Minibinder edits against a clostridial Cu-Zn superoxide dismutase

The target is superoxide dismutase [Cu-Zn] from Clostridia.

Target sequence: MDNQSVTPADIFADLLRFRAPSAVAWVRGGASAPAISGLVKFYHTPYGGVLVEAEIFNLPNKNMPGATDFYAMHIHQNGDCSDNFANTGEHYNPTNAAHPNHAGDMVPLLGNEGYAWTAFYDKRFKIEDILGRSVVIHSHPDDFTTQPSGNSGGKIACGTIMKADYTDQV

Starting binder sequence: GLLKDLYRKFKEEAQKSDSKDEVADRTVEYLESKGYVLSEQEKENMKAYLRNLFEKVRKHGPSVLENR

Predicted complex (target, then binder):
């Protein structure tokens, strides 16, 4: 094709390598997995959707009953990560859809010796609409069928989604 | 913005110290001195992230920081 030097994947790679995200969530583990930390980044794209990058450290491996290498990750309605994440509410769901079609239903994490890195493109939410909400990591994989949450288990980490400019890019 | 300042300062402090806690603390203190308004929870979350990043740098070398 005449413009074969640039593809959507090339644009996504450029965003991740060279551009500042529009929003971030600094994720930290709760009582059951206090060593978890991470950063989730949200980028506008020229295609109308959002590029999401998640980098998470110290996911609990096989030390928890029922644990696998996969961990559910969702955007929850409320950005209050206090009280061991009791106040985050349900999955962000502005269209009143069933799981796994909530706007907040995201790609799961794969832990490799507790480290996860993933990026994906998502058109089901806008960054402006998720500011002040939370990213929540669960103890179990999302089965993508069970209502309301994919049988994802308990909440093990949380971060409030905030604008990445922190007031000023000057 | 904040992320660019964070990684630049982290790289400087990581070369000066072998302590993950010291590197994380000094990096976040720098961000506050630049005028970024950070809640206590955000600061704690950032420090936890930076300590883990430091451990990755120590284990795998400074190439972990490329493009950050």
């Amino acid at each position: 094709m005449d413009n074969q030097s640039v593809t959507p994947a090339d644009i996504f790679a450029d965003l991740l390598r060279f551009r500042a995200p529009s929003a971030v969530a600094w994720v930290r583990g709760g009582a059951s997995a206090p060593a978890i930390s991470g950063l989730v980044k949200f980028y506008h794209t020229p295609y109308g959707g959002v590029l999401v990058e998640a980098e998470i450290f110290n996911l609990p491996n096989k030390n928890m009953p029922g644990a696998t290498d996969f961990y559910a990750m969702h955007i929850h309605q409320n950005g209050d990560c206090s009280d061991n994440f009791a106040n985050t509410g349900e999955h962000y769901n502005p269209t009143n859809a069933a799981h796994p079609n909530h706007a907040g239903d995201m790609v799961p994490l794969l832990g490799n010796e507790g480290y996860a890195w993933t990026a994906f493109y998502d058109k089901r939410f806008k960054i402006e609409d998720i500011l002040g909400r939370s990213v929540v990591i669960h103890s179990h994989p999302d089965d993508f069928t069970t209502q309301p949450s994919g049988n994802s288990g308990g909440k093990i980490a949380c971060g409030t989604i905030m604008k990445a400019d922190y007031t000023d890019q000057v | 913005g904040l992320l660019k300042d964070l990684y630049r300062k982290f790289k400087e402090e990581a070369q000066k110290s072998d302590s993950k806690d010291e590197v994380a603390d000094r990096t976040v203190e720098y961000l506050e001195s630049k005028g970024y308004v950070l809640s206590e929870q955000e600061k704690e979350n950032m420090k936890a992230y930076l300590r883990n990043l430091f451990e990755k740098v120590r284990k795998h070398g400074p190439s972990v920081l490329e493009n950050r």

Nothing here is measured in a lab: every structure and every effect is a computational prediction.

Variant 1. M46V increases predicted affinity over the starting design. Binder position 46, in helix 3, rests against target Trp26 as either methionine or valine. Elsewhere, binder Leu3 gains contact with target Leu39 and Lys41, and binder Tyr36 with target Asp165, while binder Tyr49 leaves target Leu39 and binder Asn52 loses its hydrogen bond to target Ser37. The compact valine may cover the indole while letting helix 1 settle closer. This variant becomes the incumbent.

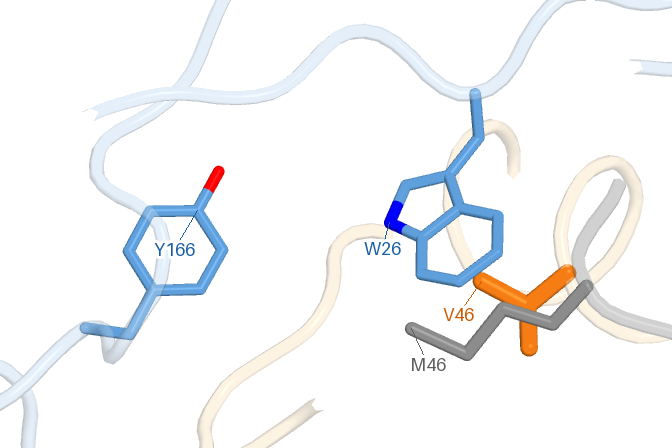
M46V beside target Trp26 and Tyr166, with the old side chain in gray, the new one in orange and target residues in blue. These views use one predicted model apiece and draw its polar contacts as dashes; the text counts only contacts that most of the models share.

Variant 2. With E42F, predicted affinity decreases. Binder Glu42, in helix 3, lies against target Met162, and phenylalanine extends that contact to target Trp26 and Tyr166. However, binder Leu3 comes away from target Leu39 and Lys41, and binder Leu2 loses a backbone hydrogen bond to target Asp165. The ring seems to gain its packing at the expense of helix 1. The incumbent stands.

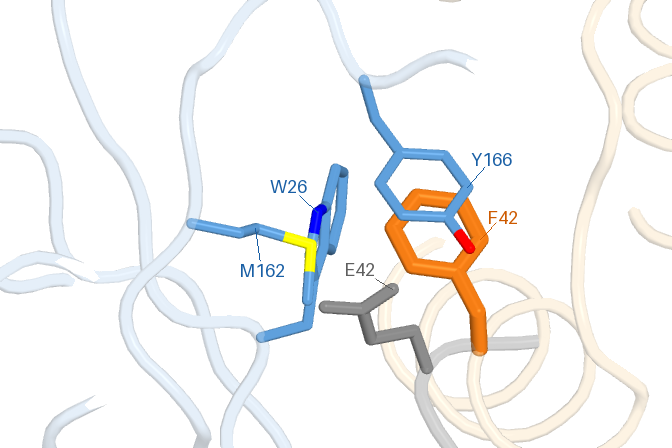
E42F with target Trp26, Met162 and Tyr166.

Variant 3. K56L leaves predicted affinity about the same. Binder Lys56, in helix 3, lies along target Phe57 and hydrogen-bonds to target Asn58. Leucine gives up that bond, keeps Phe57 and adds target Tyr115. A hydrocarbon side chain suits these aromatic neighbours, so the trade may be roughly even. The edit is not kept.

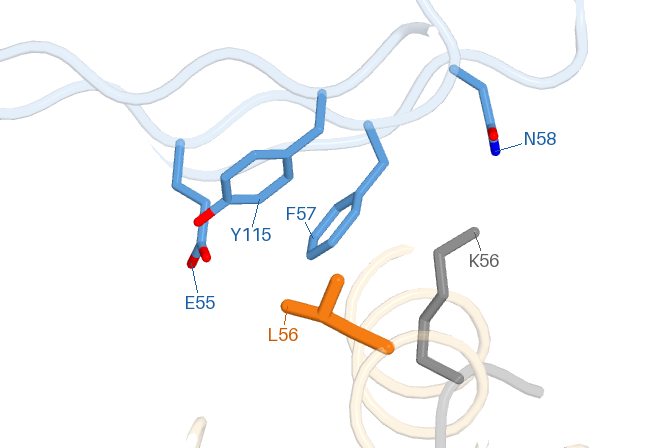
K56L near target Phe57, Asn58 and Tyr115.

Variant 4. Predicted affinity decreases with V37N. Val37 sits in a binder loop and only grazes target Tyr166, and asparagine is similarly peripheral, brushing target Tyr166 and Thr167. Farther off, binder Tyr36 leaves target Asp165 and binder Lys56 loses its bond to target Asn58, though other contacts form. These shifts offer no clear explanation. Val37 stays.

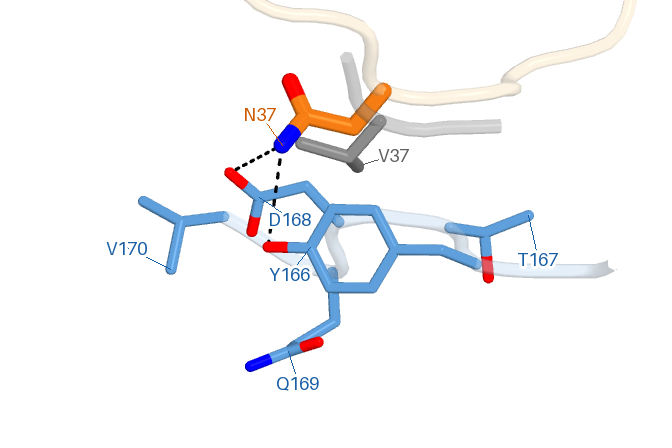
V37N beside target Tyr166, Thr167 and Asp168.

Variant 5. G1Y+L3E+E42N+Y49W decreases predicted affinity. At the binder's N-terminus, Tyr1 reaches target Ala20 and Pro21. Binder Glu3 forms a salt bridge with target Lys41 but gives up the leucine's packing against target Pro21, Trp26 and Leu39. Binder Asn42 still meets target Met162, and Trp49 in helix 3 spreads beyond target Trp26 and Gly38 to Ser37, Leu39, Glu55 and Phe57. Losing the hydrophobic Leu3 is a plausible cost, but no edit is isolated and none is kept.

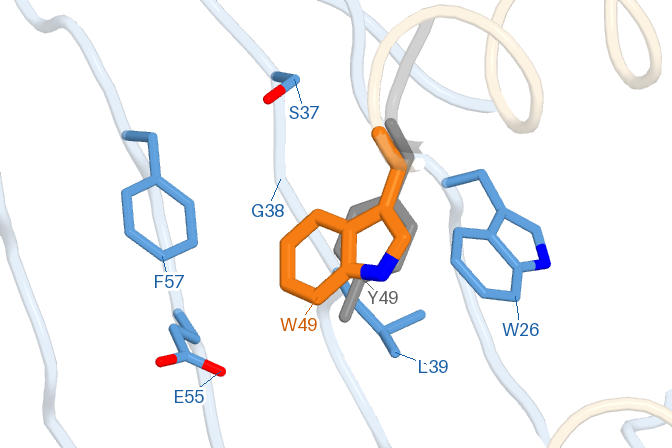
Y49W among target Trp26, Ser37, Gly38, Leu39, Glu55 and Phe57.

Variant 6. After N52D, predicted affinity is essentially unchanged. Binder Asn52, in helix 3, touches target Phe57 and hydrogen-bonds to target Asn58. The similarly shaped aspartate preserves these contacts and adds a bond to target Ser37. Lost bonds from binder Lys56 to target Asn58 and from the binder's Leu2 backbone to target Asp165 may offset that gain. The incumbent remains.

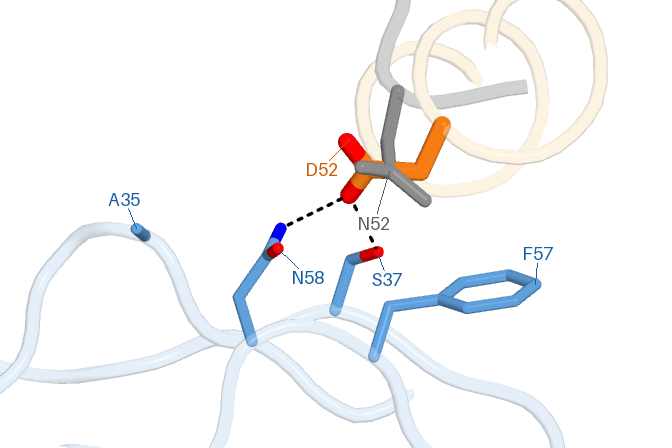
N52D with target Ser37, Phe57 and Asn58.

Variant 7. Y49T brings a large decrease in predicted affinity. Binder Tyr49 lies against target Trp26 and Gly38. Threonine still touches Trp26 and hydrogen-bonds to the Gly38 backbone, but it is much smaller. Glycine leaves room on a strand's surface that a ring can cover, and the new bond probably cannot replace that cover. Tyr49 is retained.

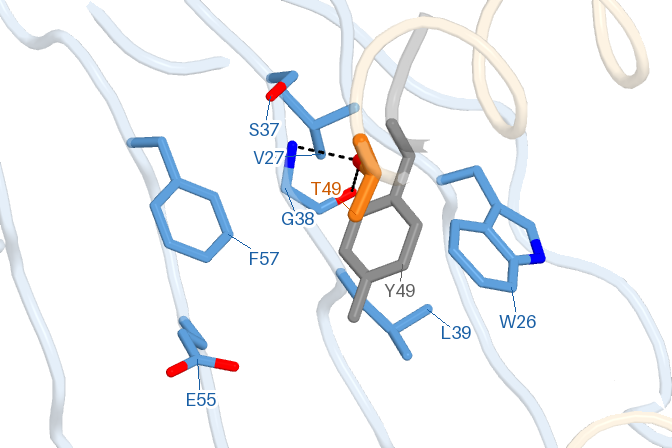
Y49T near target Trp26, Gly38, Leu39 and Phe57.

Variant 8. For L3I+V37Y+V46W+N67D, predicted affinity decreases sharply. In the incumbent, binder Leu3 and Val46 both meet target Trp26, while the binder's loop residues Val37 and Asn67 skim target Tyr166 and Arg17, respectively. The variant cannot be placed reliably on the target, so its contacts are unknown. Tryptophan at binder position 46 might crowd Trp26, but the other edits could also be responsible. All are dropped.

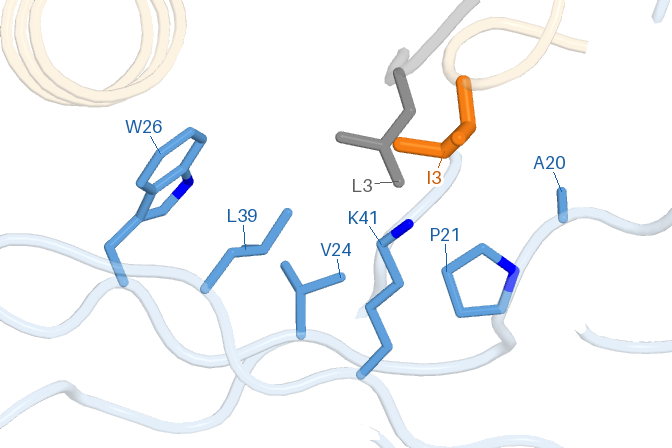
L3I with target Pro21, Trp26, Leu39 and Lys41.

Variant 9. E44Y decreases predicted affinity. Binder Glu44, in helix 3, forms a salt bridge with target Arg28. Tyrosine lies against the arginine without balancing its charge, and binder Ala48 loses its own contact with Arg28. This suggests that an acidic partner suits the arginine better than an aromatic one here. Glu44 stays.

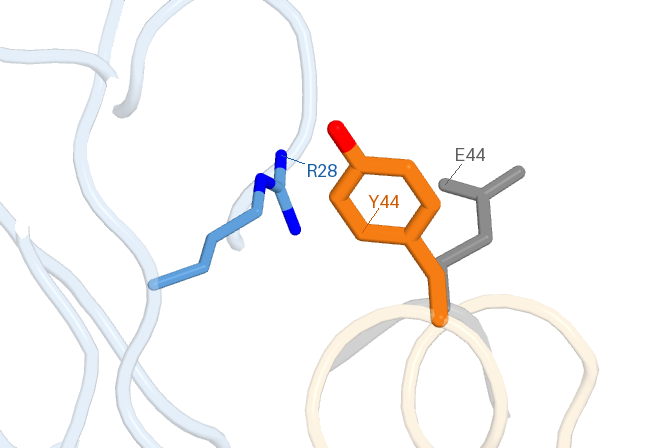
E44Y next to target Arg28.

Variant 10. E42D+V46A+Y49V+K56A produces a steep decrease in predicted affinity. Each edit shortens a helix 3 side chain that meets the target: binder Glu42 at target Met162, Val46 at Trp26, Tyr49 at Trp26 and Gly38, and Lys56 at Phe57 and Asn58. No dependable bound arrangement emerges. Given variant 7, removing the Tyr49 ring could be enough, although the effects cannot be separated. The incumbent holds.

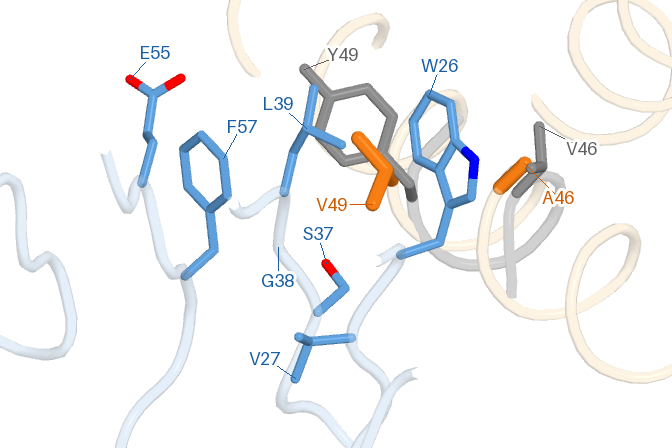
Y49V and V46A near target Trp26, Gly38 and Phe57.

Variant 11. Predicted affinity decreases greatly with Y49N. Binder Asn49 keeps contact with target Trp26 but no longer covers target Gly38. Binder Leu2 and Tyr36 also let go of target Asp165, and binder Lys56 loses its bond to target Asn58. As with threonine, a small polar side chain appears unable to fill the ring's space. The edit is discarded.

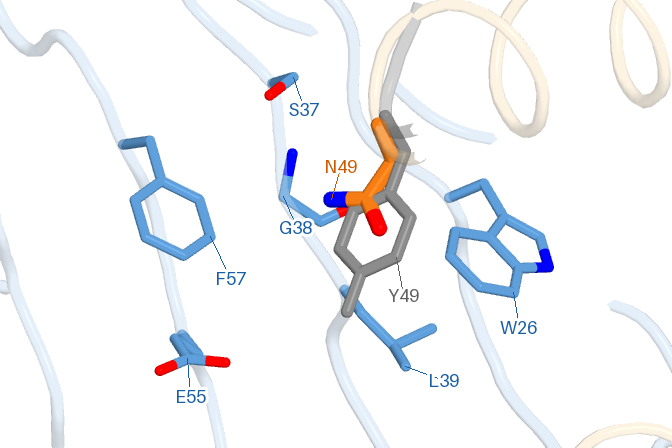
Y49N with target Trp26, Gly38, Leu39 and Glu55.

Variant 12. G1R leads to a decrease in predicted affinity. Binder Gly1 makes only glancing contact with target Asp165, whereas arginine rests against target Ala20. The only loss elsewhere is the bond between binder Lys56 and target Asn58. The contacts do not clearly account for the result, and Gly1 remains.

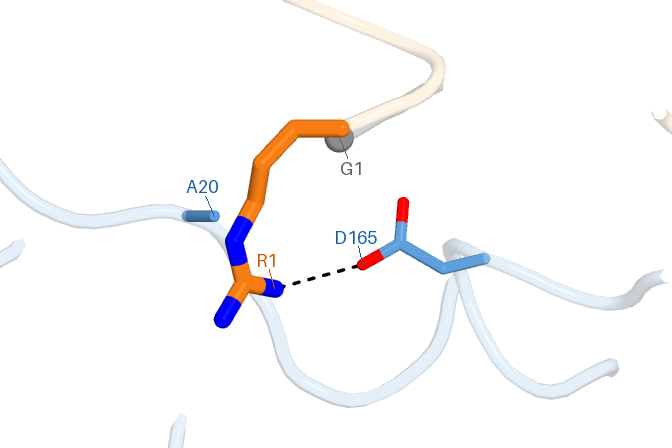
G1R with target Ala20 and Asp165.

Variant 13. With N45D, predicted affinity increases. Binder Asn45, in helix 3, hydrogen-bonds to the backbone of target Trp26 and touches both Trp26 and Arg28. Aspartate leaves Trp26 and forms a salt bridge with Arg28. Binder Tyr49 also gains contact with target Leu39 and a hydrogen bond to target Glu55, while binder Leu3 withdraws from target Leu39 and Lys41. Charge pairing at Arg28 is the likely benefit, consistent with variant 9. The incumbent now carries M46V+N45D.

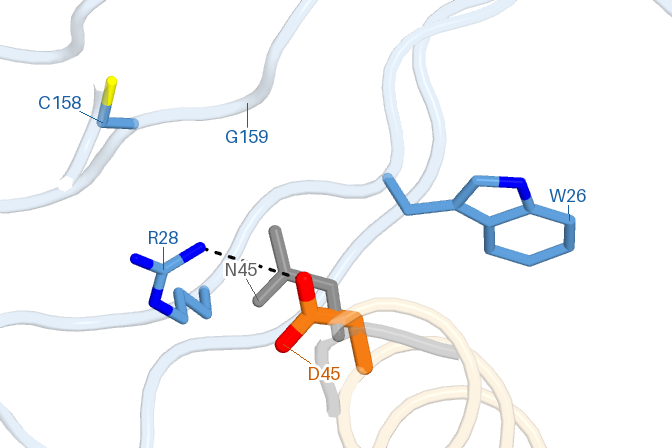
N45D beside target Trp26 and Arg28.

Variant 14. L53V decreases predicted affinity. Binder Leu53, in helix 3, only brushes target Phe57, and valine makes fuller contact with it. Meanwhile, Arg68 at the binder's C-terminus loses its salt bridge with target Glu55. That loss, or valine's lower preference for helices, may outweigh the closer packing. Leu53 is kept.

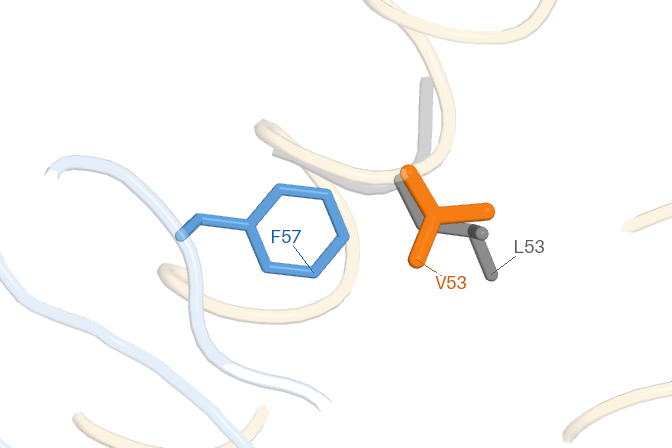
L53V next to target Phe57.

Variant 15. L2H+Q41R+N52W+N67Q causes a large decrease in predicted affinity. In the incumbent, binder Leu2 grazes target Trp26 and Asp165, binder Gln41 meets target Arg28, and binder Asn67 meets target Arg17. Binder Asn52 hydrogen-bonds to target Ser37 and Asn58. The variant's placement is too uncertain to show new contacts. Arginine could repel Arg28, and tryptophan could disrupt the polar site at Ser37 and Asn58, but neither is tested alone. The incumbent is unchanged.

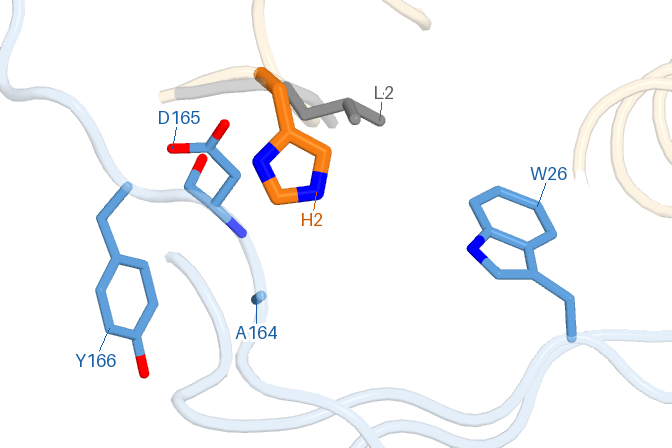
L2H, with the variant laid onto the earlier design's pose, near target Trp26, Asp165 and Tyr166.

Variant 16. Y49N, now made alongside Asp45, again decreases predicted affinity sharply. In this incumbent, binder Tyr49 spans target Trp26, Gly38, Leu39 and Phe57 and hydrogen-bonds to target Glu55. Asparagine touches target Trp26 and Ser37 and bonds to the backbone of target Val27 and Gly38. The binder shifts, losing the packing of its Gln41 and Asp45 against target Arg28 and of its Asn52 against target Phe57. The ring appears to help seat helix 3, and Tyr49 stays.

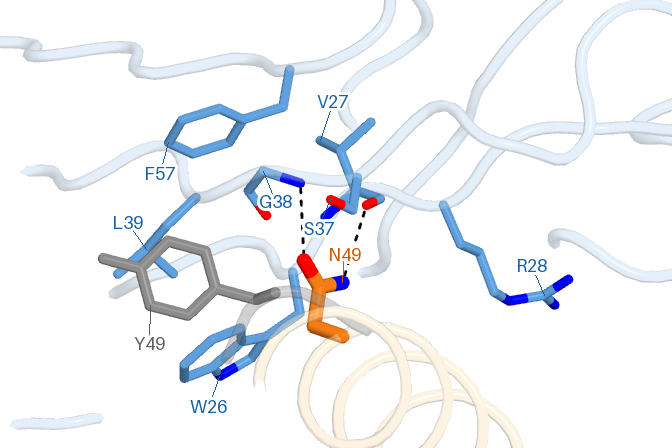
Y49N among target Trp26, Val27, Ser37 and Gly38.

Variant 17. For L6M+V37K+N52D+K56L, predicted affinity increases. Binder Met6, in helix 1, meets target Trp26 as leucine does, and binder Lys37 brushes target Tyr166, where valine has no persistent contact. Binder Asp52 keeps the contacts with target Ser37, Asn58 and Phe57, and binder Leu56 those with target Phe57 and Tyr115. Elsewhere, binder Tyr7 gains a hydrogen bond to target Lys41, while target Arg28 trades contact with binder Gln41 for binder Ala48 and a bond to the binder's Glu44 backbone. N52D and K56L are each neutral on an earlier incumbent, and the gain cannot be assigned to any single edit. All four are carried forward.

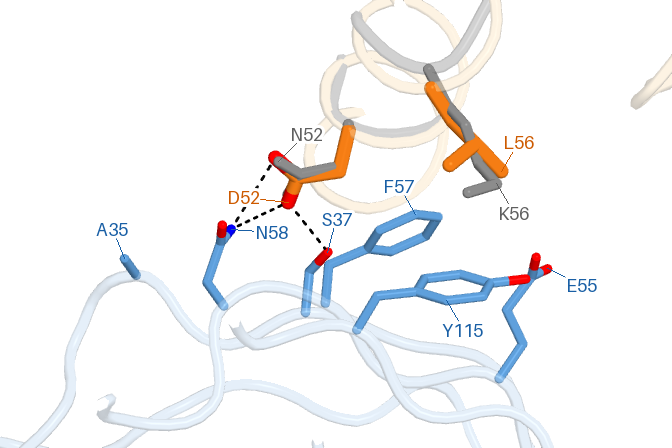
N52D and K56L with target Ser37, Phe57, Asn58 and Tyr115.

The best design overall is variant 17, which carries L6M+V37K+N45D+M46V+N52D+K56L. Its predicted affinity is far above that of the start, and its interface is modelled with confidence.

Final binder sequence: GLLKDMYRKFKEEAQKSDSKDEVADRTVEYLESKGYKLSEQEKEDVKAYLRDLFELVRKHGPSVLENR

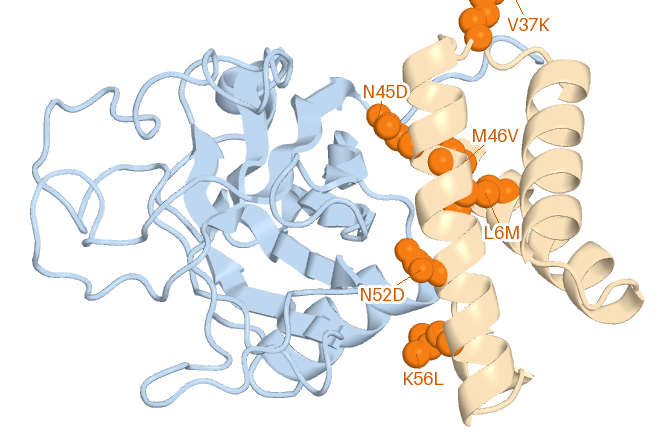
The whole final complex, with the target in pale blue, the binder in pale orange and side chains that differ from the start as orange spheres.

The predictions favor a binder that lays helix 3 across the target's strands and surrounds target Trp26 with hydrophobic side chains, here Leu3, Met6, Val46 and Tyr49. At binder position 46, compact valine does better than methionine. Position 49 shows the clearest preference, for a large aromatic residue: tyrosine covers target Gly38, reaches Leu39 and Phe57, and hydrogen-bonds to Glu55. Tryptophan there appears only within an unfavorable combination, so its own effect is unresolved.

Around this core, the predictions favor acidic residues at binder positions 44 and 45, near target Arg28. Binder position 52 accepts asparagine or aspartate for hydrogen bonds to target Ser37 and Asn58, and position 56 accepts leucine or lysine against target Phe57 and Tyr115. At the edges of the final model, binder Leu2, Tyr36, Leu38 and Glu42 gather around target Tyr166, while binder Lys59 and Arg68 pair with target Glu113 and Glu55, respectively.

The predictions weigh most heavily against small side chains at binder position 49. They also disfavor phenylalanine at 42, tyrosine at 44, valine at 53, asparagine at 37 and arginine at 1. Several of these add local packing while a hydrogen bond or salt bridge disappears, so a new contact is best judged together with what changes across the rest of the interface.